The target was [ribosomal protein bS18]-alanine N-acetyltransferase from Desulfobulbaceae.

Target sequence: MIPADLDEVLRLEAENPSPWSREDIEREIGRYDRILYVTVDETLGVIVGWCCCRFLDDQAELLKIAVLGSMRRRGVASGLLTLLLEYLAGRGVQALYLEVRSRNFPALRFYRKHGFAEVGRRRRYYFSPDDDAIVLERDFAQ

Starting minibinder: RRFIVRDRYPSRRVLELFRAFANAAGPDVREVYYEPLPDGEFELVARRFGPGRLLRIRATRDPEDPDFYIVDIEFEV

Backbone model:
Amino acid sequence: MIPADLDEVLRLEAENPSPWSREDIEREIGRYDRILYVTVDETLGVIVGWCCCRFLDDQAELLKIAVLGSMRRRGVASGLLTLLLEYLAGRGVQALYLEVRSRNFPALRFYRKHGFAEVGRRRRYYFSPDDDAIVLERDFAQ
Amino acid sequence: RRFIVRDRYPSRRVLELFRAFANAAGPDVREVYYEPLPDGEFELVARRFGPGRLLRIRATRDPEDPDFYIVDIEFEV
């Protein structure tokens, strides 16, 4: 991601229930310990998805992944996540962690399909409405 | 349909990125080659052993800062 991508990413974020602010995304741009992927539709030349991941020692955290609503169920999110997982594994990262609302059943199904497993739960982690976070792990070690 | 995953990398990390994707392809990766492009760009092509998945990665110098590259990774759905 570069600063020039920001307006498109913010339009995409406006579709999500917990959108990051411009300031939140700007703080991540150019950080050494971050991955900031955008996904571009090659035919249209427009941003249709993005993700933010950070390195923590020998592990990583997926902080955000989002795909334009009209592109859902077309494999775009799976392609983005697959490339992220391949990069992290190839870098020798031991595991990728994320938090997701316990009531977000589509996201839970999506992550399980990509080899994530539940390893914890954080009570009342989310608000408006109140919800728990499920902590998911993608383990790269055999 | 074809999509691109794009990010910005310091030049010192571009080879590390290419190695990471070659490693992630697993024990079947046998071909990794560099293809120079006319505009000072370069492309890494890595594939699995035999007629496996073609992973195309393109690095283009950032016009705003020559110490950085814009890296595009192709995928299809």

All structures and outcomes below are computed predictions that have not been verified by measurement.

## Mutant 1: D7P and L55V

The D7P/L55V mutant's predicted affinity fell sharply, and the starting design remained the current lead. Binder D7, in the first strand, had hydrogen-bonded to the backbone of target M1 and L36 and rested against L36 and Y37, while binder L55 only grazed target L83. The mutant could not be placed reliably on the target. Proline cannot donate a backbone hydrogen bond and may have distorted the strand, but the two mutations were not separated.

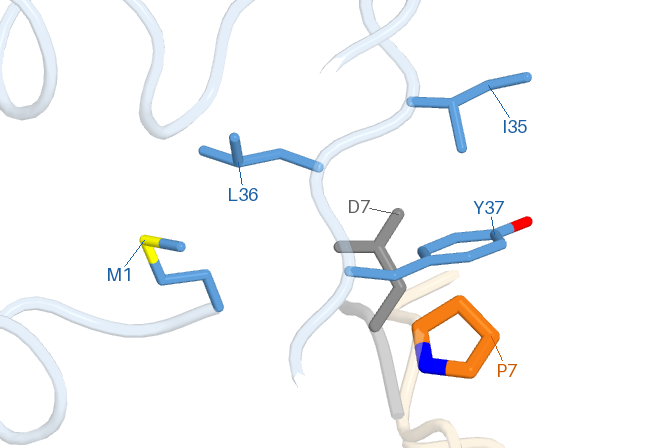
D7P near target M1, L36 and Y37, with the old side chain gray, the new one orange and target residues blue. In every panel, a dashed line is a polar contact in that particular model; the text follows the consensus of the predictions, so the two can differ.

## Mutant 2: V5L and D7A

Judged against the current lead, V5L with D7A weakened predicted binding and was dropped. Binder L5 touched the same target residues as valine had: Y37, L80 and L83. Binder A7 kept contact with target Y37 but lost the hydrogen bonds to M1 and L36. Either that loss or leucine's different shape could have been responsible.

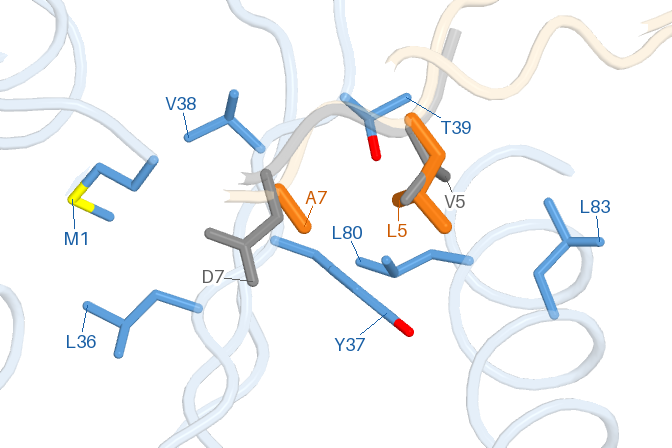
V5L and D7A with target M1, L36, Y37, L80 and L83.

## Mutant 3: R53Y and L55V

R53Y with L55V was predicted to be far looser than the current lead and was discarded. Binder R53, in the fourth strand, had formed a salt bridge with target E86, which tyrosine cannot replace. No dependable complex emerged. L55V was also present in mutant 1, so an effect on the binder's own fold was another possible cause.

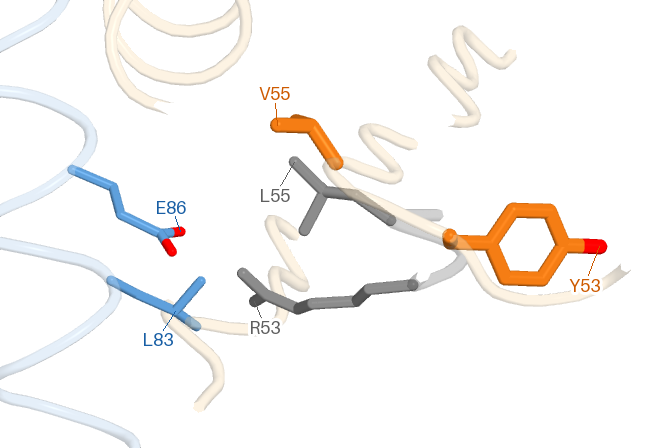
R53Y and L55V overlaid on the earlier pose, beside target L83 and E86.

## Mutant 4: A20S and F21Y

Relative to the current lead, A20S with F21Y was expected to bind about the same, so neither was kept. Both positions lay on the binder's first helix, facing a target helix. Binder S20 retained alanine's contacts with target Y87 and G90 but lost R91. Binder Y21 covered target L83, E86 and Y87 as phenylalanine had, and added a hydrogen bond to the L83 backbone, with no evident net benefit.

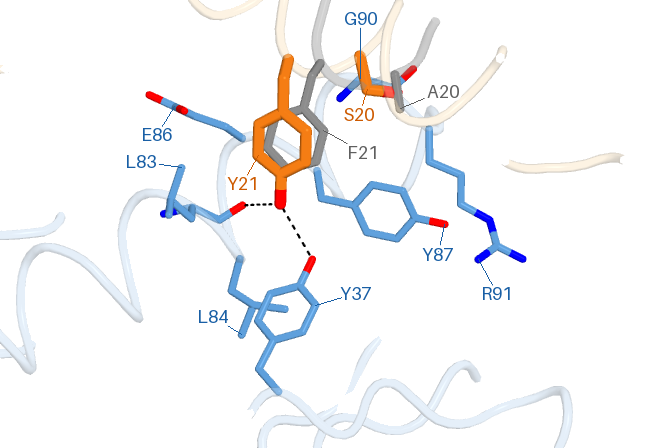
A20S and F21Y facing target L83, E86, Y87, G90 and R91.

## Mutant 5: Y9F

The Y9F mutant's predicted affinity was essentially maintained, and the lead did not change. Binder Y9, in the first strand, had only brushed target Y37 and Y87, whereas phenylalanine settled against Y87. The hydroxyl appeared dispensable in this background.

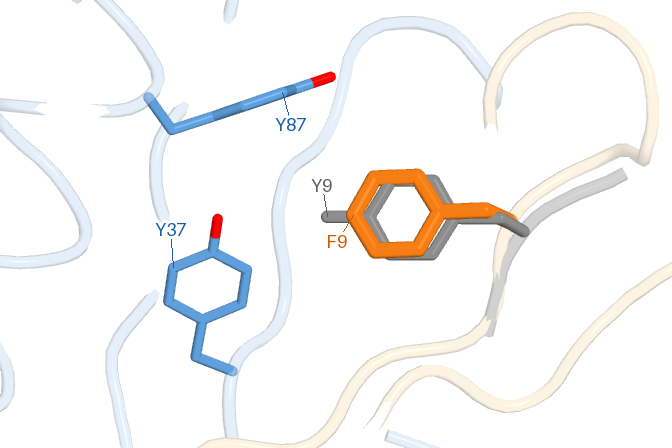
Y9F beside target Y37 and Y87.

## Mutant 6: F21H

Compared with the current lead, F21H improved predicted binding and became the new lead. Binder H21 still lay against target L83 and E86, gave up phenylalanine's contact with Y87, and hydrogen-bonded to E86. A smaller ring able to donate a hydrogen bond plausibly suited this boundary between a leucine and an acidic residue. Nearby, binder Y9 moved against target Y87, and binder A20 lost contact with target R91.

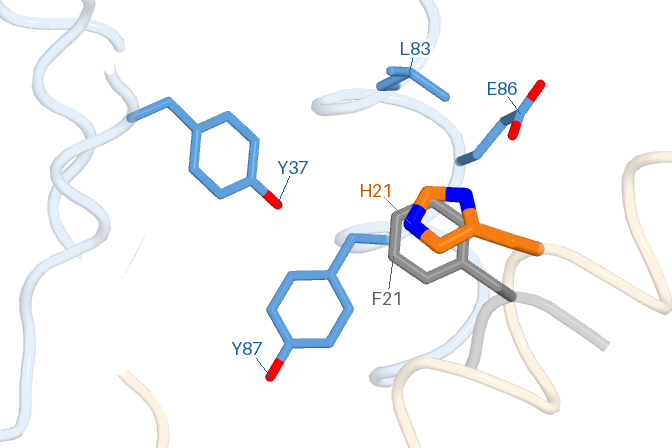
F21H among target L83, E86 and Y87.

## Mutant 7: A20I and V77N

A20I with V77N was modelled as much looser than the current lead and was not kept. Binder A20 had sat against target Y87, and the binder's terminal V77 against target R74 and G75. The mutant's position on the target was uncertain. Isoleucine may have crowded a space that accepted alanine and serine, or asparagine may have spoiled the terminal packing.

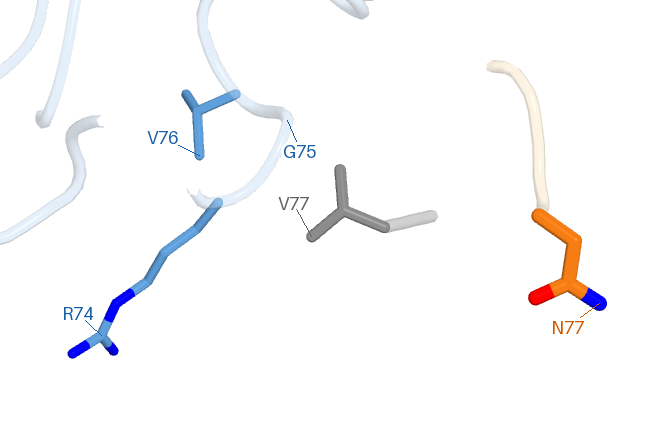
V77N overlaid on the earlier pose, near target R74, G75 and V76.

## Mutant 8: D7A and F75Y

Relative to the current lead, D7A with F75Y was predicted to bind about equally well, and the lead stood. Binder A7 again lost the hydrogen bonds to target M1 and L36. In the binder's last strand, F75 had covered target T39, V76, G79 and L83; tyrosine kept only G79 and hydrogen-bonded to the G75 backbone. Binder R6 gained backbone pairing with target M1 and a salt bridge to target D5, which may have offset the losses. D7's hydrogen bonds were apparently not essential here.

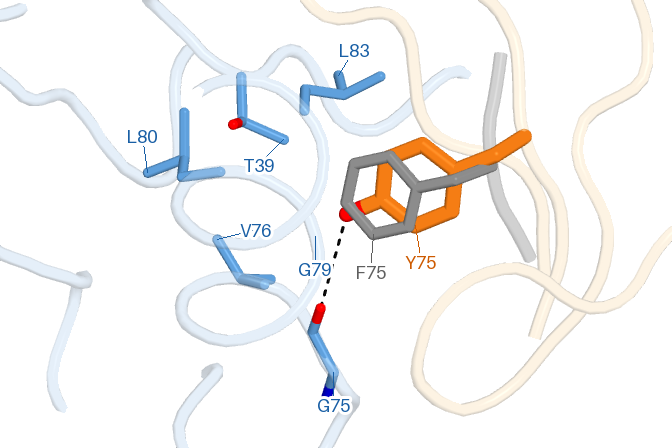
F75Y with target T39, G75, V76, G79 and L83.

## Mutant 9: R8L

The R8L mutant's predicted affinity decreased steeply, leaving the lead in place. Binder R8, in the first strand, had leaned on target I2. Leucine would seem a reasonable partner for isoleucine, yet no credible bound arrangement was found. The contacts did not explain this result.

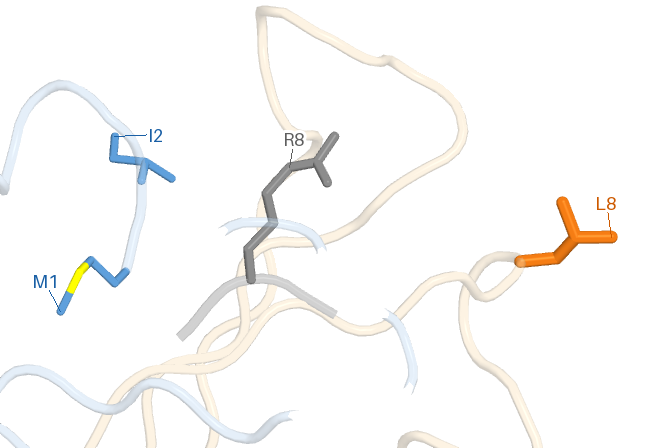
R8L overlaid on the earlier pose, next to target M1 and I2.

## Mutant 10: V5I

Judged against the current lead, V5I made no real difference to predicted binding and was not adopted. Binder I5 met the same hydrophobic patch of target Y37, L80 and L83 as valine. Both side chains are beta-branched and suit a strand, and the extra carbon seemed to add little.

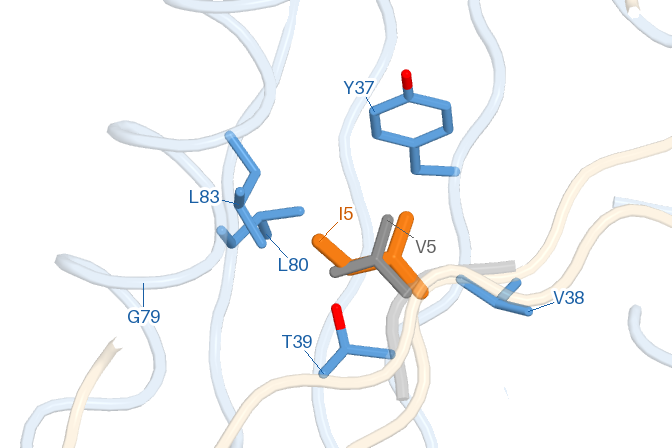
V5I against target Y37, L80 and L83.

## Mutant 11: F3R and I4N

F3R with I4N was computed to be far looser than the current lead and was set aside. Binder F3 had nestled among target T39, D41, V48, M71 and V76, while binder I4 paired its backbone with target V40 and touched E42. The mutant gave no trustworthy complex. Placing a charge in a largely hydrophobic pocket was a likely cause, although asparagine could also have weakened the strand.

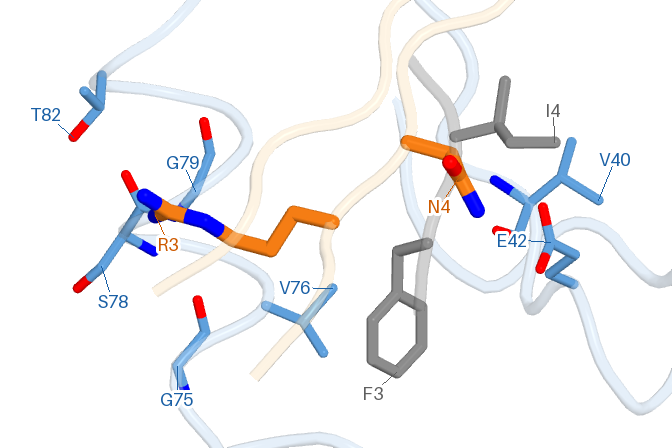
F3R and I4N overlaid on the earlier pose, near target V40, E42 and V76.

## Mutant 12: Y9R and F75W

Relative to the current lead, Y9R with F75W was expected to bind much worse and was dropped. In the lead, binder Y9 hydrogen-bonded to target Y37 and lay against Y87, and binder F75 sat over the target helix at G79. With no reliable structure for the mutant, the loss of the ring at position 9 and the added bulk at position 75 both remained possible explanations.

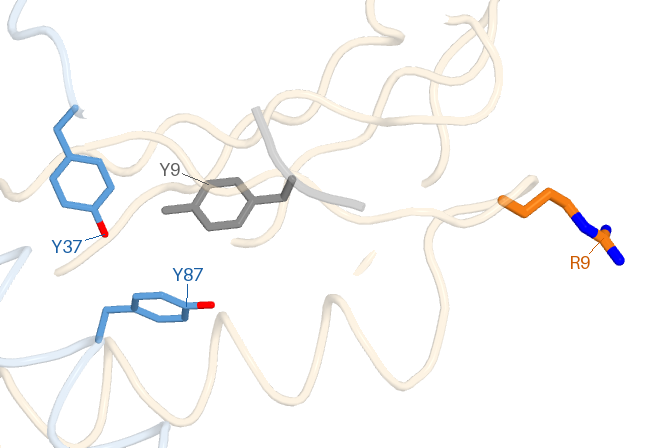
Y9R overlaid on the earlier pose, beside target Y37 and Y87.

## Mutant 13: E74K

The E74K mutant's predicted affinity dropped greatly, and the lead was retained. Binder E74, in the last strand, lay close to target E42, so reversing its charge might have relieved repulsion. Instead, the mutant could not be docked with confidence, which the interface contacts did not account for. The glutamate may have mattered within the arginine-rich binder itself.

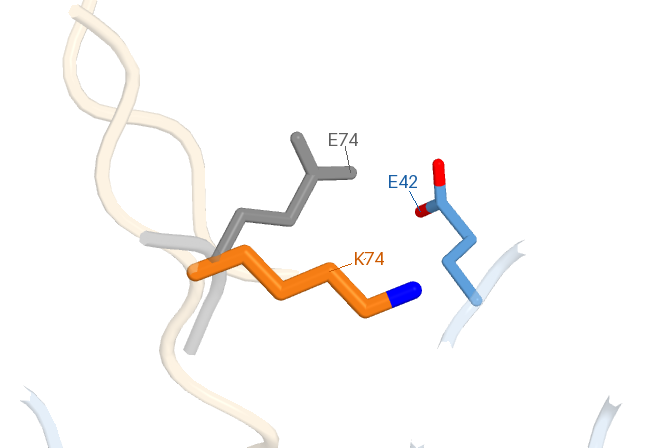
E74K overlaid on the earlier pose, near target E42.

## Mutant 14: R1I and I70F

Compared with the current lead, R1I with I70F greatly diminished predicted binding and was discarded. Binder R1 had formed a salt bridge with target D41, and binder I70, in the last strand, had just reached target I2. No convincing complex was obtained. Isoleucine could not keep the salt bridge, but the larger ring at position 70 may also have interfered.

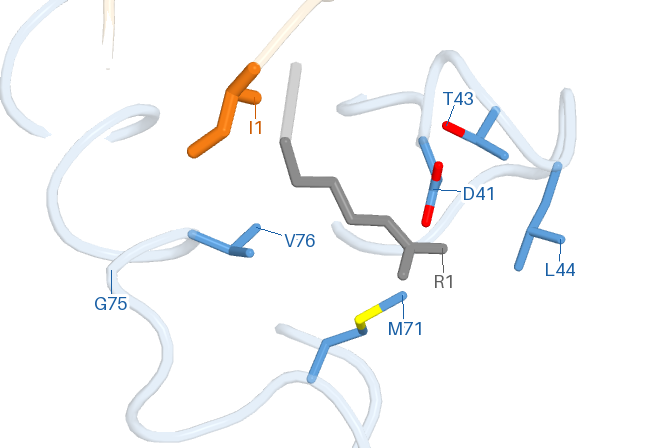
R1I overlaid on the earlier pose, near target D41, T43 and L44.

## Mutant 15: R13N

R13N was predicted to be indistinguishable from the current lead and was not carried forward. Binder R13, on the first helix, had touched target R91 despite their matching charges. Asparagine removed that repulsion but scarcely reached target Y87 or R91, so the two effects may have cancelled.

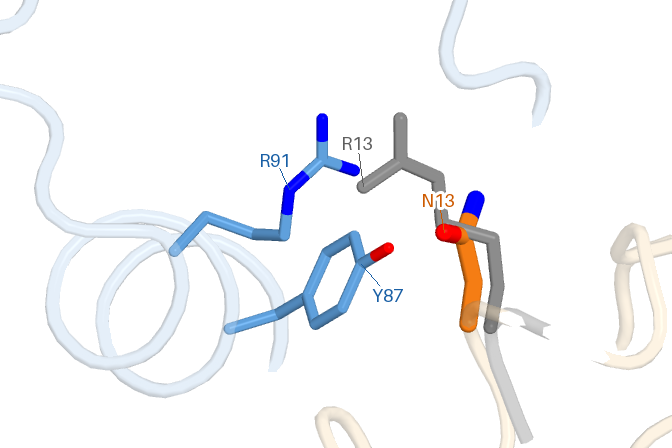
R13N facing target Y87 and R91.

## Mutant 16: R8L and Y9F

Relative to the current lead, R8L with Y9F was predicted to bind better, and both were kept. Binder L8 rested on target I2, as arginine had. Binder F9 lost the hydrogen bond to target Y37 but packed against both Y37 and Y87. Binder R6 gained backbone pairing with target M1 and a salt bridge to target D5, and binder V5 reached target T39.

R8L alone had fared very poorly on this same lead, and Y9F alone had been neutral on the starting design. The two hydrophobic residues may have seated the strand better together, but Y9F was never tried alone alongside H21, so the credit could not be divided.

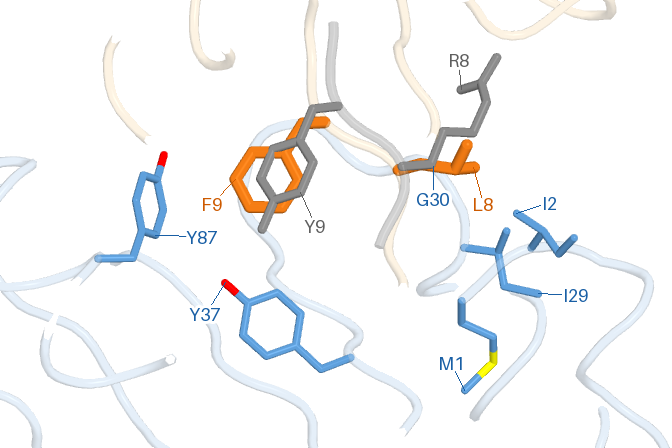
R8L and Y9F with target M1, I2, Y37 and Y87.

## Final design and target preferences

The best design carried R8L, Y9F and F21H. It had a confidently modelled interface and was predicted to bind better than the starting design.

Final sequence: RRFIVRDLFPSRRVLELFRAHANAAGPDVREVYYEPLPDGEFELVARRFGPGRLLRIRATRDPEDPDFYIVDIEFEV

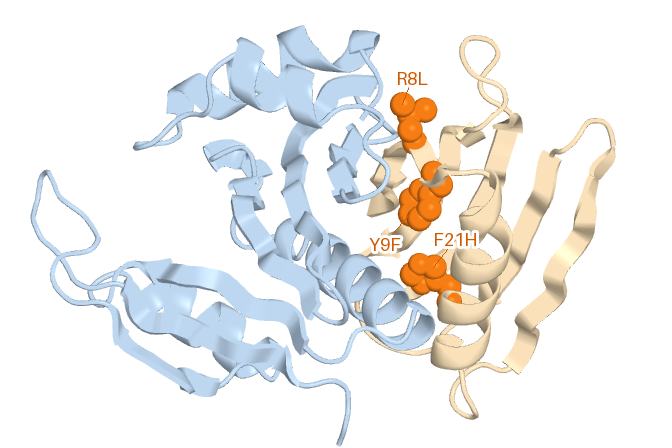
The final complex, with the target pale blue, the binder pale orange and side chains that differ from the start shown as orange spheres.

The predictions favored a binder whose first strand paired, through the backbone of positions 2, 4 and 6, with target E42, V40 and V38. Hydrophobic side chains carried the adjoining surface: phenylalanine at binder position 3 against target V48, M71 and V76, valine or isoleucine at 5 against target Y37, L80 and L83, and phenylalanine at 75 over target G79. Leucine at 8, against target I2, was favored only together with phenylalanine at 9, against target Y37 and Y87.

On the binder helix, the predictions favored histidine at 21 to hydrogen-bond with target E86, and accepted a small residue at 20 beside target Y87 and G90. Salt bridges from binder R1, R6, E16 and R48 to target D41, D5, R91 and E86, respectively, completed the final interface.

The clearest mutations to avoid were E74K and R8L without Y9F. Proline or asparagine in the pairing strand, arginine at 3 or 9, extra bulk at 20, 70 or 75, L55V, V77N and removal of R1 or R53 all accompanied large predicted losses, though only in double mutants, so each remained a suspect rather than an established cause.